# Fitting a helical minibinder to a DUF4142 protein

How do you grip a surface that mixes charged side chains, greasy patches and exposed loop backbone? Burying the grease pays, but polar groups that give up their water need new partners. That was the problem posed by this site on a DUF4142 domain-containing protein from Cyanobacteriota.

The target: MSKLIIGLSAGLLATGLFGSADKFVQVPVANNIIVAQANEQAIIQENRALLLQNRQTAKNIATKLGAAVSNDAAPSGTNPLQVNQQLILQNRAIFTSIAQKVGATVPSIAGPGSGDLATENQKLLLGNRQIVRAIAEKLGVKLPAPPELTGSMVKQNNTLLQGNRNALGAIAAKVRATVAK

The starting minibinder, 92 residues long: HHLSRSHRRQQRRHRRRLRRARRRLQRLAQQRAGLDDEAEHRFLLLDWKAYSILYKAEALDENWNAEVGRRAEAYSARLERVIAELRAIVHQ

Co-folded model of the target and the binder:
């Protein structure tokens, strides 16, 4: 969990208004780390919400198409990136079931590796995009342009999730399934 | 209008370029099996970028005019560069 949004130069000096330059380094560094960690945690929580939203939209699509949806085990663990990874894989299973039902070609897609969790989650989200795009192509659904990926890894994953939400929304509209929230 | 005829020809060329680009992207995606983990990740990021460009270029088709034609050429050039990067990854 050692990701920093602003980076190691977070030793910005907020205390210059109060005193000697000799004191600047100590206080600002601690505050910047706390703020960066809080911002990152907020993005990770938003990513979980997007995963749950995309899950529900995918379930609605699957139901409309008659694709099987398995009961999922509740995600386990205290690391929110690990919880998000489990949700990504559960969503992949739903996307794969839909793809199989409509006869879309599902590419060979790697499971999670052992690297940095946010980076591994990005790889998995990109793989899920391949499945969602294959479904859309099979159904003749025109997808909105995926947004540009910028910022930290967790922010890029947020953008990927929003792009997948937009794609799932277009698929849902085609099959007359309800889009979550 | 004589400008409308020239613009329709330009628009049809644009559509053909995008169809060819999409087929190339699909073939490259099928060829990525066997890439190592880092190369596959870089491929998938570029694939996301390629489809962002492709879909934006396809959207220009709806209101074709001379200004749009120049933008379409710029998108085609960008897309070709990304496809070249994807090919380099697959053929390394």

Nothing here was measured experimentally; the structures and binding effects were all computational predictions. A script made each mutant from the best design so far, the incumbent, and only improvements were carried forward. Every edited residue belonged to the binder.

## E40->P

Let's begin in the binder's second helix, where E40 only grazed target A110. Proline here was predicted to weaken binding drastically.

The mutant could not be placed reliably on the target. Proline lacks the backbone NH that a helix needs, so it probably disrupted the helix itself.

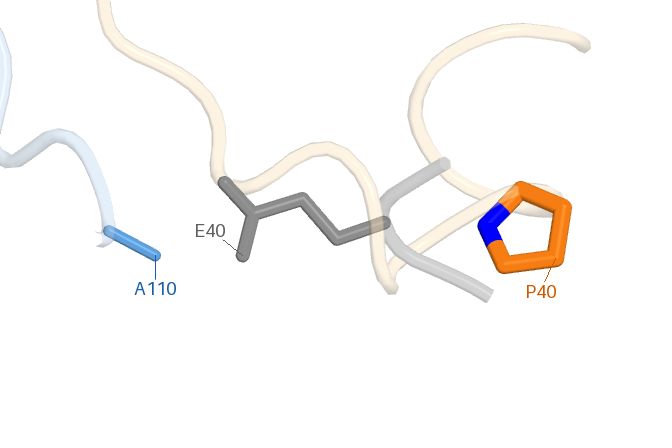
E40->P near target A110, with the mutant laid onto the earlier pose, the old side chain gray, the new one orange and the target blue. Throughout, dashed lines are the polar contacts of just the one model drawn; the text goes by what most predictions agree on, which may be fewer bonds.

## W48->D and Y55->E

Further along that helix, W48 nestled among target L126, R129, P146, L149 and L160 and hydrogen-bonded to the P147 backbone. Y55 lay against target L143, A145 and P146. This mutant was predicted to bind far more weakly.

D48 formed salt bridges with target R129 and R133 but lost L149, L160 and the backbone bond; E55 reached only A145. Charge pairing apparently could not replace buried aromatic surface, though neither edit could be blamed alone.

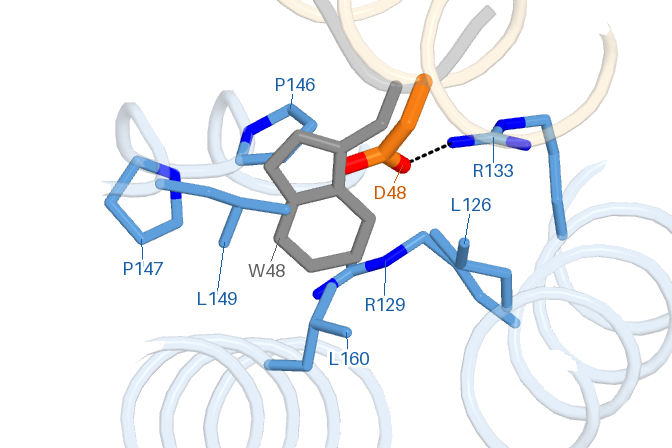
W48->D among target L126, R129, R133, P146, P147, L149 and L160.

## H41->S

H41, also in helix two, hydrogen-bonded to target Q122 and leaned on K123. The edit was expected to hurt badly.

Serine still touched K123, but the Q122 bond disappeared, as did binder D37's salt bridge to K123. Serine was probably too short to span the gap.

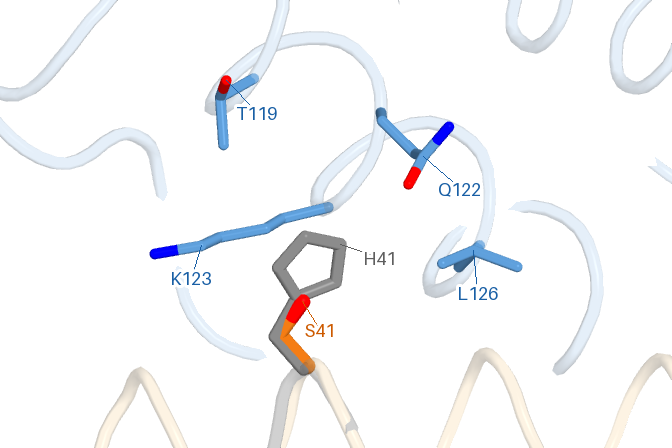
H41->S beside target T119, Q122, K123 and L126.

## D47->Y

Now consider D47, which hydrogen-bonded to target Q130 and paired with R133. Tyrosine was predicted to impair binding.

The ring touched both residues but made neither polar bond, and binder D37 lost its salt bridge. This spot seemed to favor a matching charge over bulk.

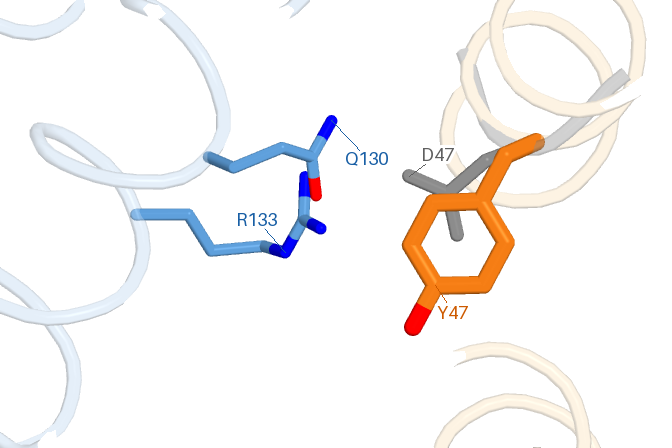
D47->Y beside target Q130 and R133.

## Q26->H and R32->Q

Over in helix one, Q26 brushed target E137, and R32 hydrogen-bonded to the target's S108 backbone. Together, these edits were predicted to strengthen binding, and the mutant became the incumbent.

H26 hydrogen-bonded to E137. Q32 kept the S108 bond, added one to target Q130 and rested against P107. Binder A29 also met P107, while binder E40 bonded to the target's A110 backbone. The richer network plausibly explained the gain, but the credit belonged to the pair.

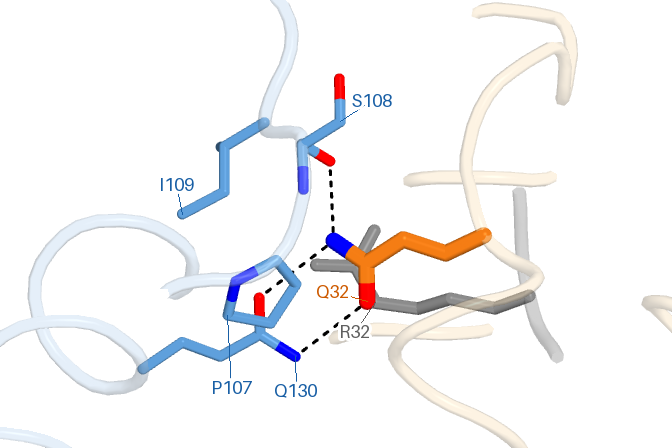
R32->Q with target P107, S108, I109 and Q130.

## D37->E and Y51->V

Back in helix two, D37 paired with target K123 while sitting near the like-charged E120, and Y51 lay against target R133. The combination was predicted to weaken binding.

E37 traded K123 for contact with target G113 and a bond to the S114 backbone, yet stayed near E120. V51 touched target R133 and P146, and binder Q32 left P107. Lingering repulsion without the salt bridge, or losing the ring, may have mattered.

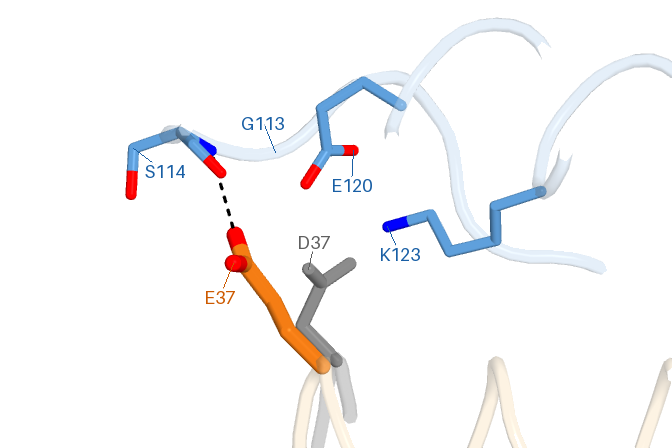
D37->E with target G113, S114, E120 and K123.

## E58->Q

E58, in helix two, had no lasting contact with the target. Predicted binding was essentially unchanged. Glutamine found no partner either, so this charge probably mattered little.

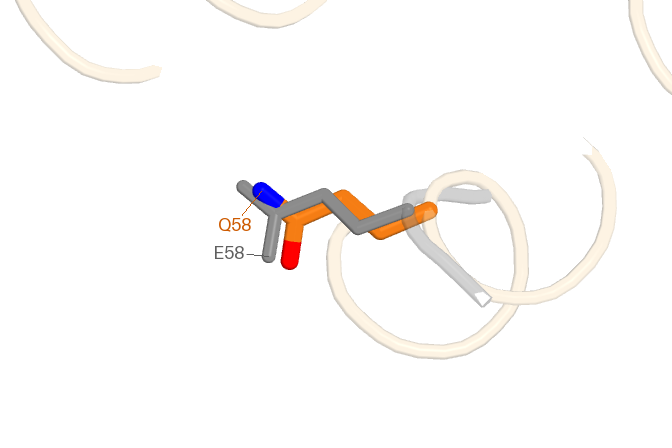
E58->Q, with no target residue near enough to draw.

## H41->D and W48->F

Recall that H41 hydrogen-bonded to target Q122, while W48 filled the leucine- and proline-lined pocket and bonded to the target's P147 backbone. This mutant was predicted to bind more weakly.

D41 gained a salt bridge to target K123 but lost Q122. F48 retained most pocket contacts but had no donor for P147, and binder Q32 lost its S108 bond. Any of these missing hydrogen bonds could have contributed.

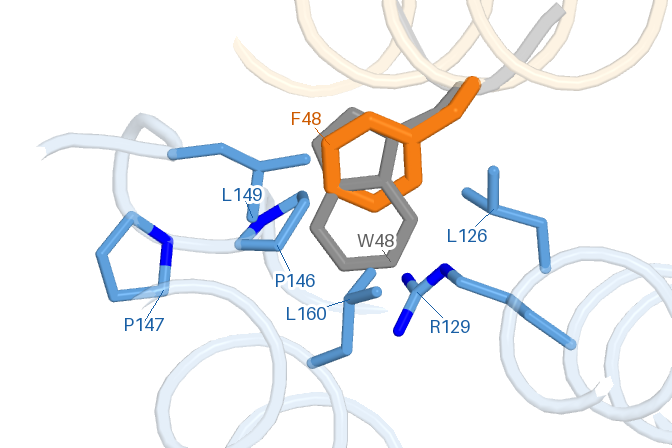
W48->F among target L126, R129, P146, P147, L149 and L160.

## D37->Y and L44->S

D37 paired with target K123, and L44, two turns along, lay against target L126 and Q130. These edits were predicted to impair binding severely.

The binder adopted a different pose, with Y37 just skimming target S114, and S44 skimming E120 and K123. Removing a charge pair and a hydrophobic contact together may have unseated the helix.

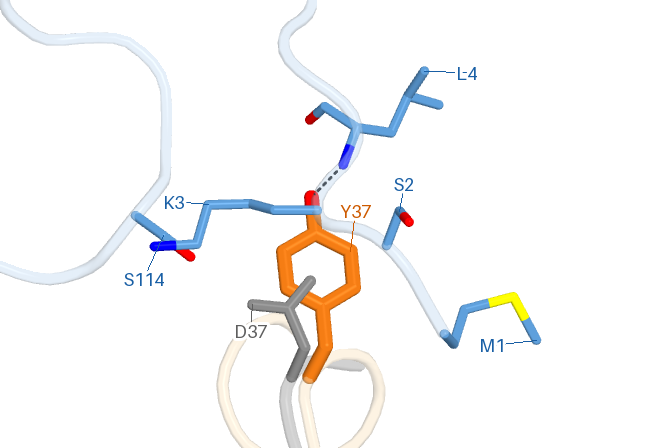
D37->Y with target M1, S2, K3, L4 and S114, the old binder laid onto the new pose.

## Y51->W

Y51 rested on target R133. With tryptophan there, binding was predicted to stay about level.

W51 kept R133 and reached target E137. Meanwhile, binder W48 exchanged target R129 for E148, and binder S52 lost its bond to the P146 backbone. Gains and losses may have cancelled.

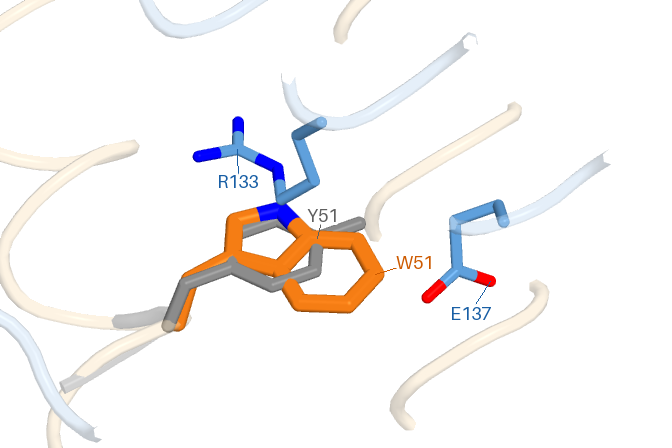
Y51->W beside target R133 and E137.

## W48->Y

W48 touched target L126, R129, P146, P147, L149 and L160, and hydrogen-bonded to the P147 backbone. Tyrosine was predicted to improve binding, giving us a new incumbent.

Y48 kept all those contacts, including the hydrogen bond. Like tryptophan, and unlike phenylalanine or aspartate, tyrosine combines a ring with a donor. That probably explained why it fitted, but the contacts did not explain why it did better.

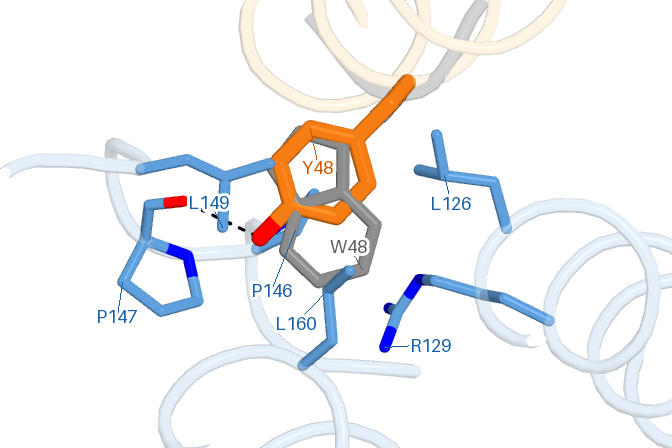
W48->Y among target L126, R129, P146, P147, L149 and L160.

## R24->Q

R24, in helix one, had no stable target partner. The edit was expected neither to help nor to hurt. Q24 also stayed unengaged, suggesting a position outside the interface.

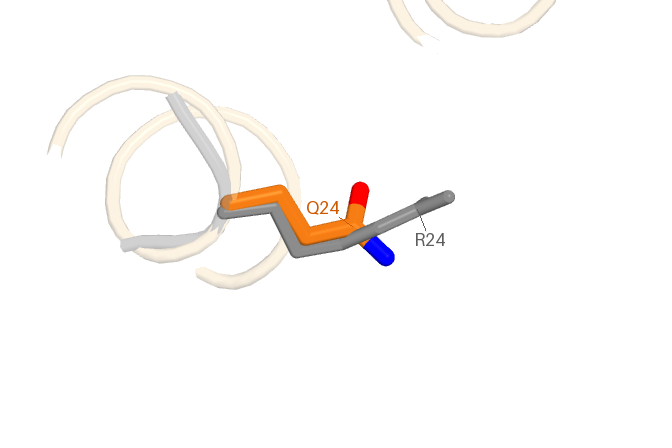
R24->Q, with no target residue close enough to show.

## Q30->K and Y55->L

Q30, in helix one, lightly brushed target T105, V106 and P107, while Y55 covered target L143, A145 and P146. The mutant was predicted to bind about as tightly as the incumbent.

K30 made no persistent contact, and L55 kept only A145. The ring at 55 therefore seemed dispensable, at least in this pairing.

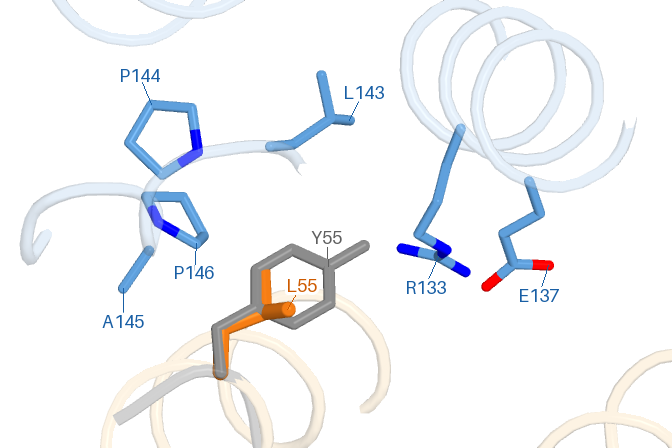
Y55->L near target R133, E137 and L143 through P146.

## E62->D

E62, far along helix two, formed a salt bridge with target K142. Shortening it made little predicted difference to binding.

D62 lost the bridge. Perhaps, at the rim of the interface, water served those charges almost as well.

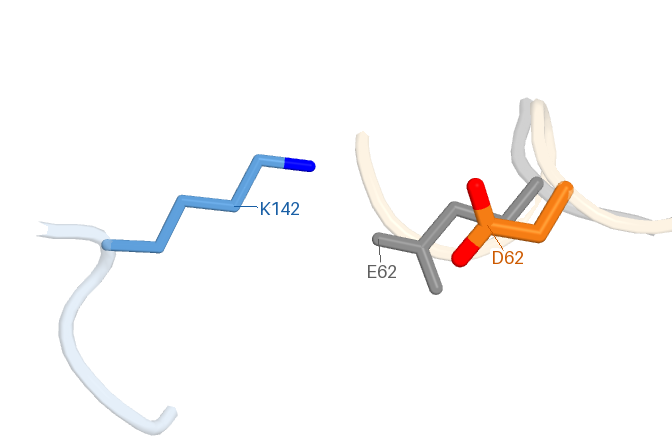
E62->D near target K142.

## E40->M

In this incumbent, E40 bonded to the target's A110 backbone and paired with K123. Methionine left predicted binding about the same.

M40 held no steady contact, and binder D37 also lost K123, although binder Q30 gained target P107. Compare this with proline: methionine suits a helix, so backbone shape probably mattered more here than charge.

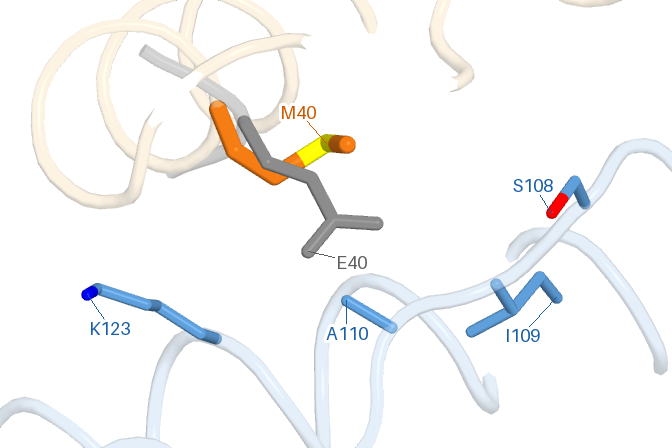
E40->M with target S108, I109, A110 and K123.

## L44->T

L44 lay across target K123, L126, G127 and Q130. No appreciable change in binding was predicted for threonine.

T44 kept only L126, and binder E40 lost its salt bridge. The contacts did not explain this tolerance, which cautioned against blaming serine alone for the earlier change of pose.

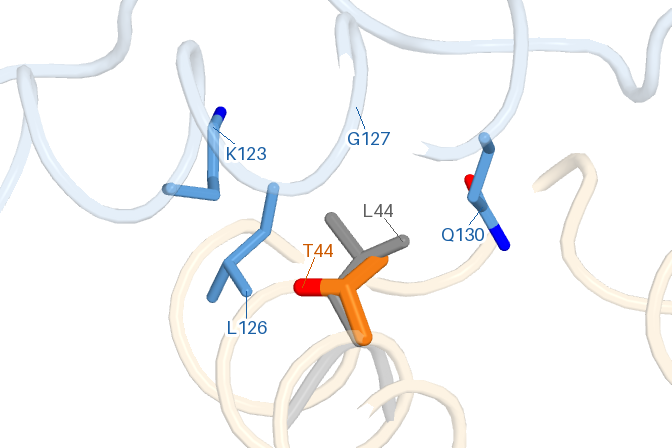
L44->T with target K123, L126, G127 and Q130.

## The design with Q26->H, R32->Q and W48->Y

The best design carried these three edits. It had a confidently modelled interface and was predicted to bind far more tightly than the start.

Its sequence: HHLSRSHRRQQRRHRRRLRRARRRLHRLAQQQAGLDDEAEHRFLLLDYKAYSILYKAEALDENWNAEVGRRAEAYSARLERVIAELRAIVHQ

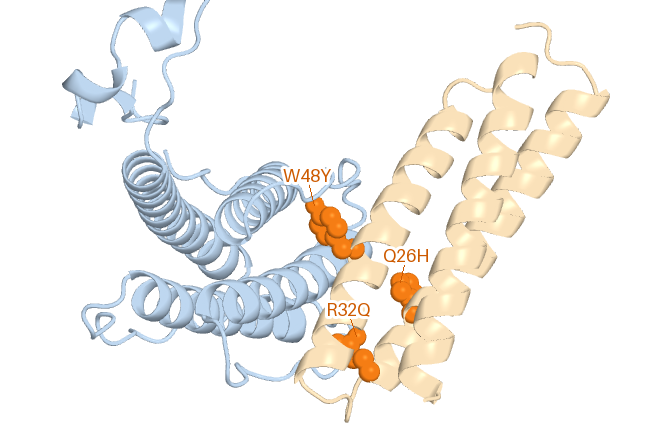
The final complex, with the target pale blue, the binder pale orange and side chains that differ from the start as orange spheres.

So what did this target want? At binder position 48, the predictions favored an aromatic hydrogen-bond donor, preferably tyrosine, filling the pocket and reaching the target's P147 backbone. They favored histidine at 41 for target Q122, and aspartate at 47 for target Q130 and R133. In helix one, they favored H26 and Q32 together, engaging target E137, S108 and Q130.

Binder positions 24, 58 and 62 tolerated the edits tried, as did 30 and 55 with lysine and leucine. Methionine at 40, threonine at 44 and tryptophan at 51 were also neutral.

The predictions argued against proline at 40, serine at 41 and tyrosine at 47. As pairs, they disfavored acids at 48 and 55, D41 with F48, E37 with V51, and Y37 with S44. Above all, they favored keeping the central hydrogen bonds over trading them for new salt bridges or bulk.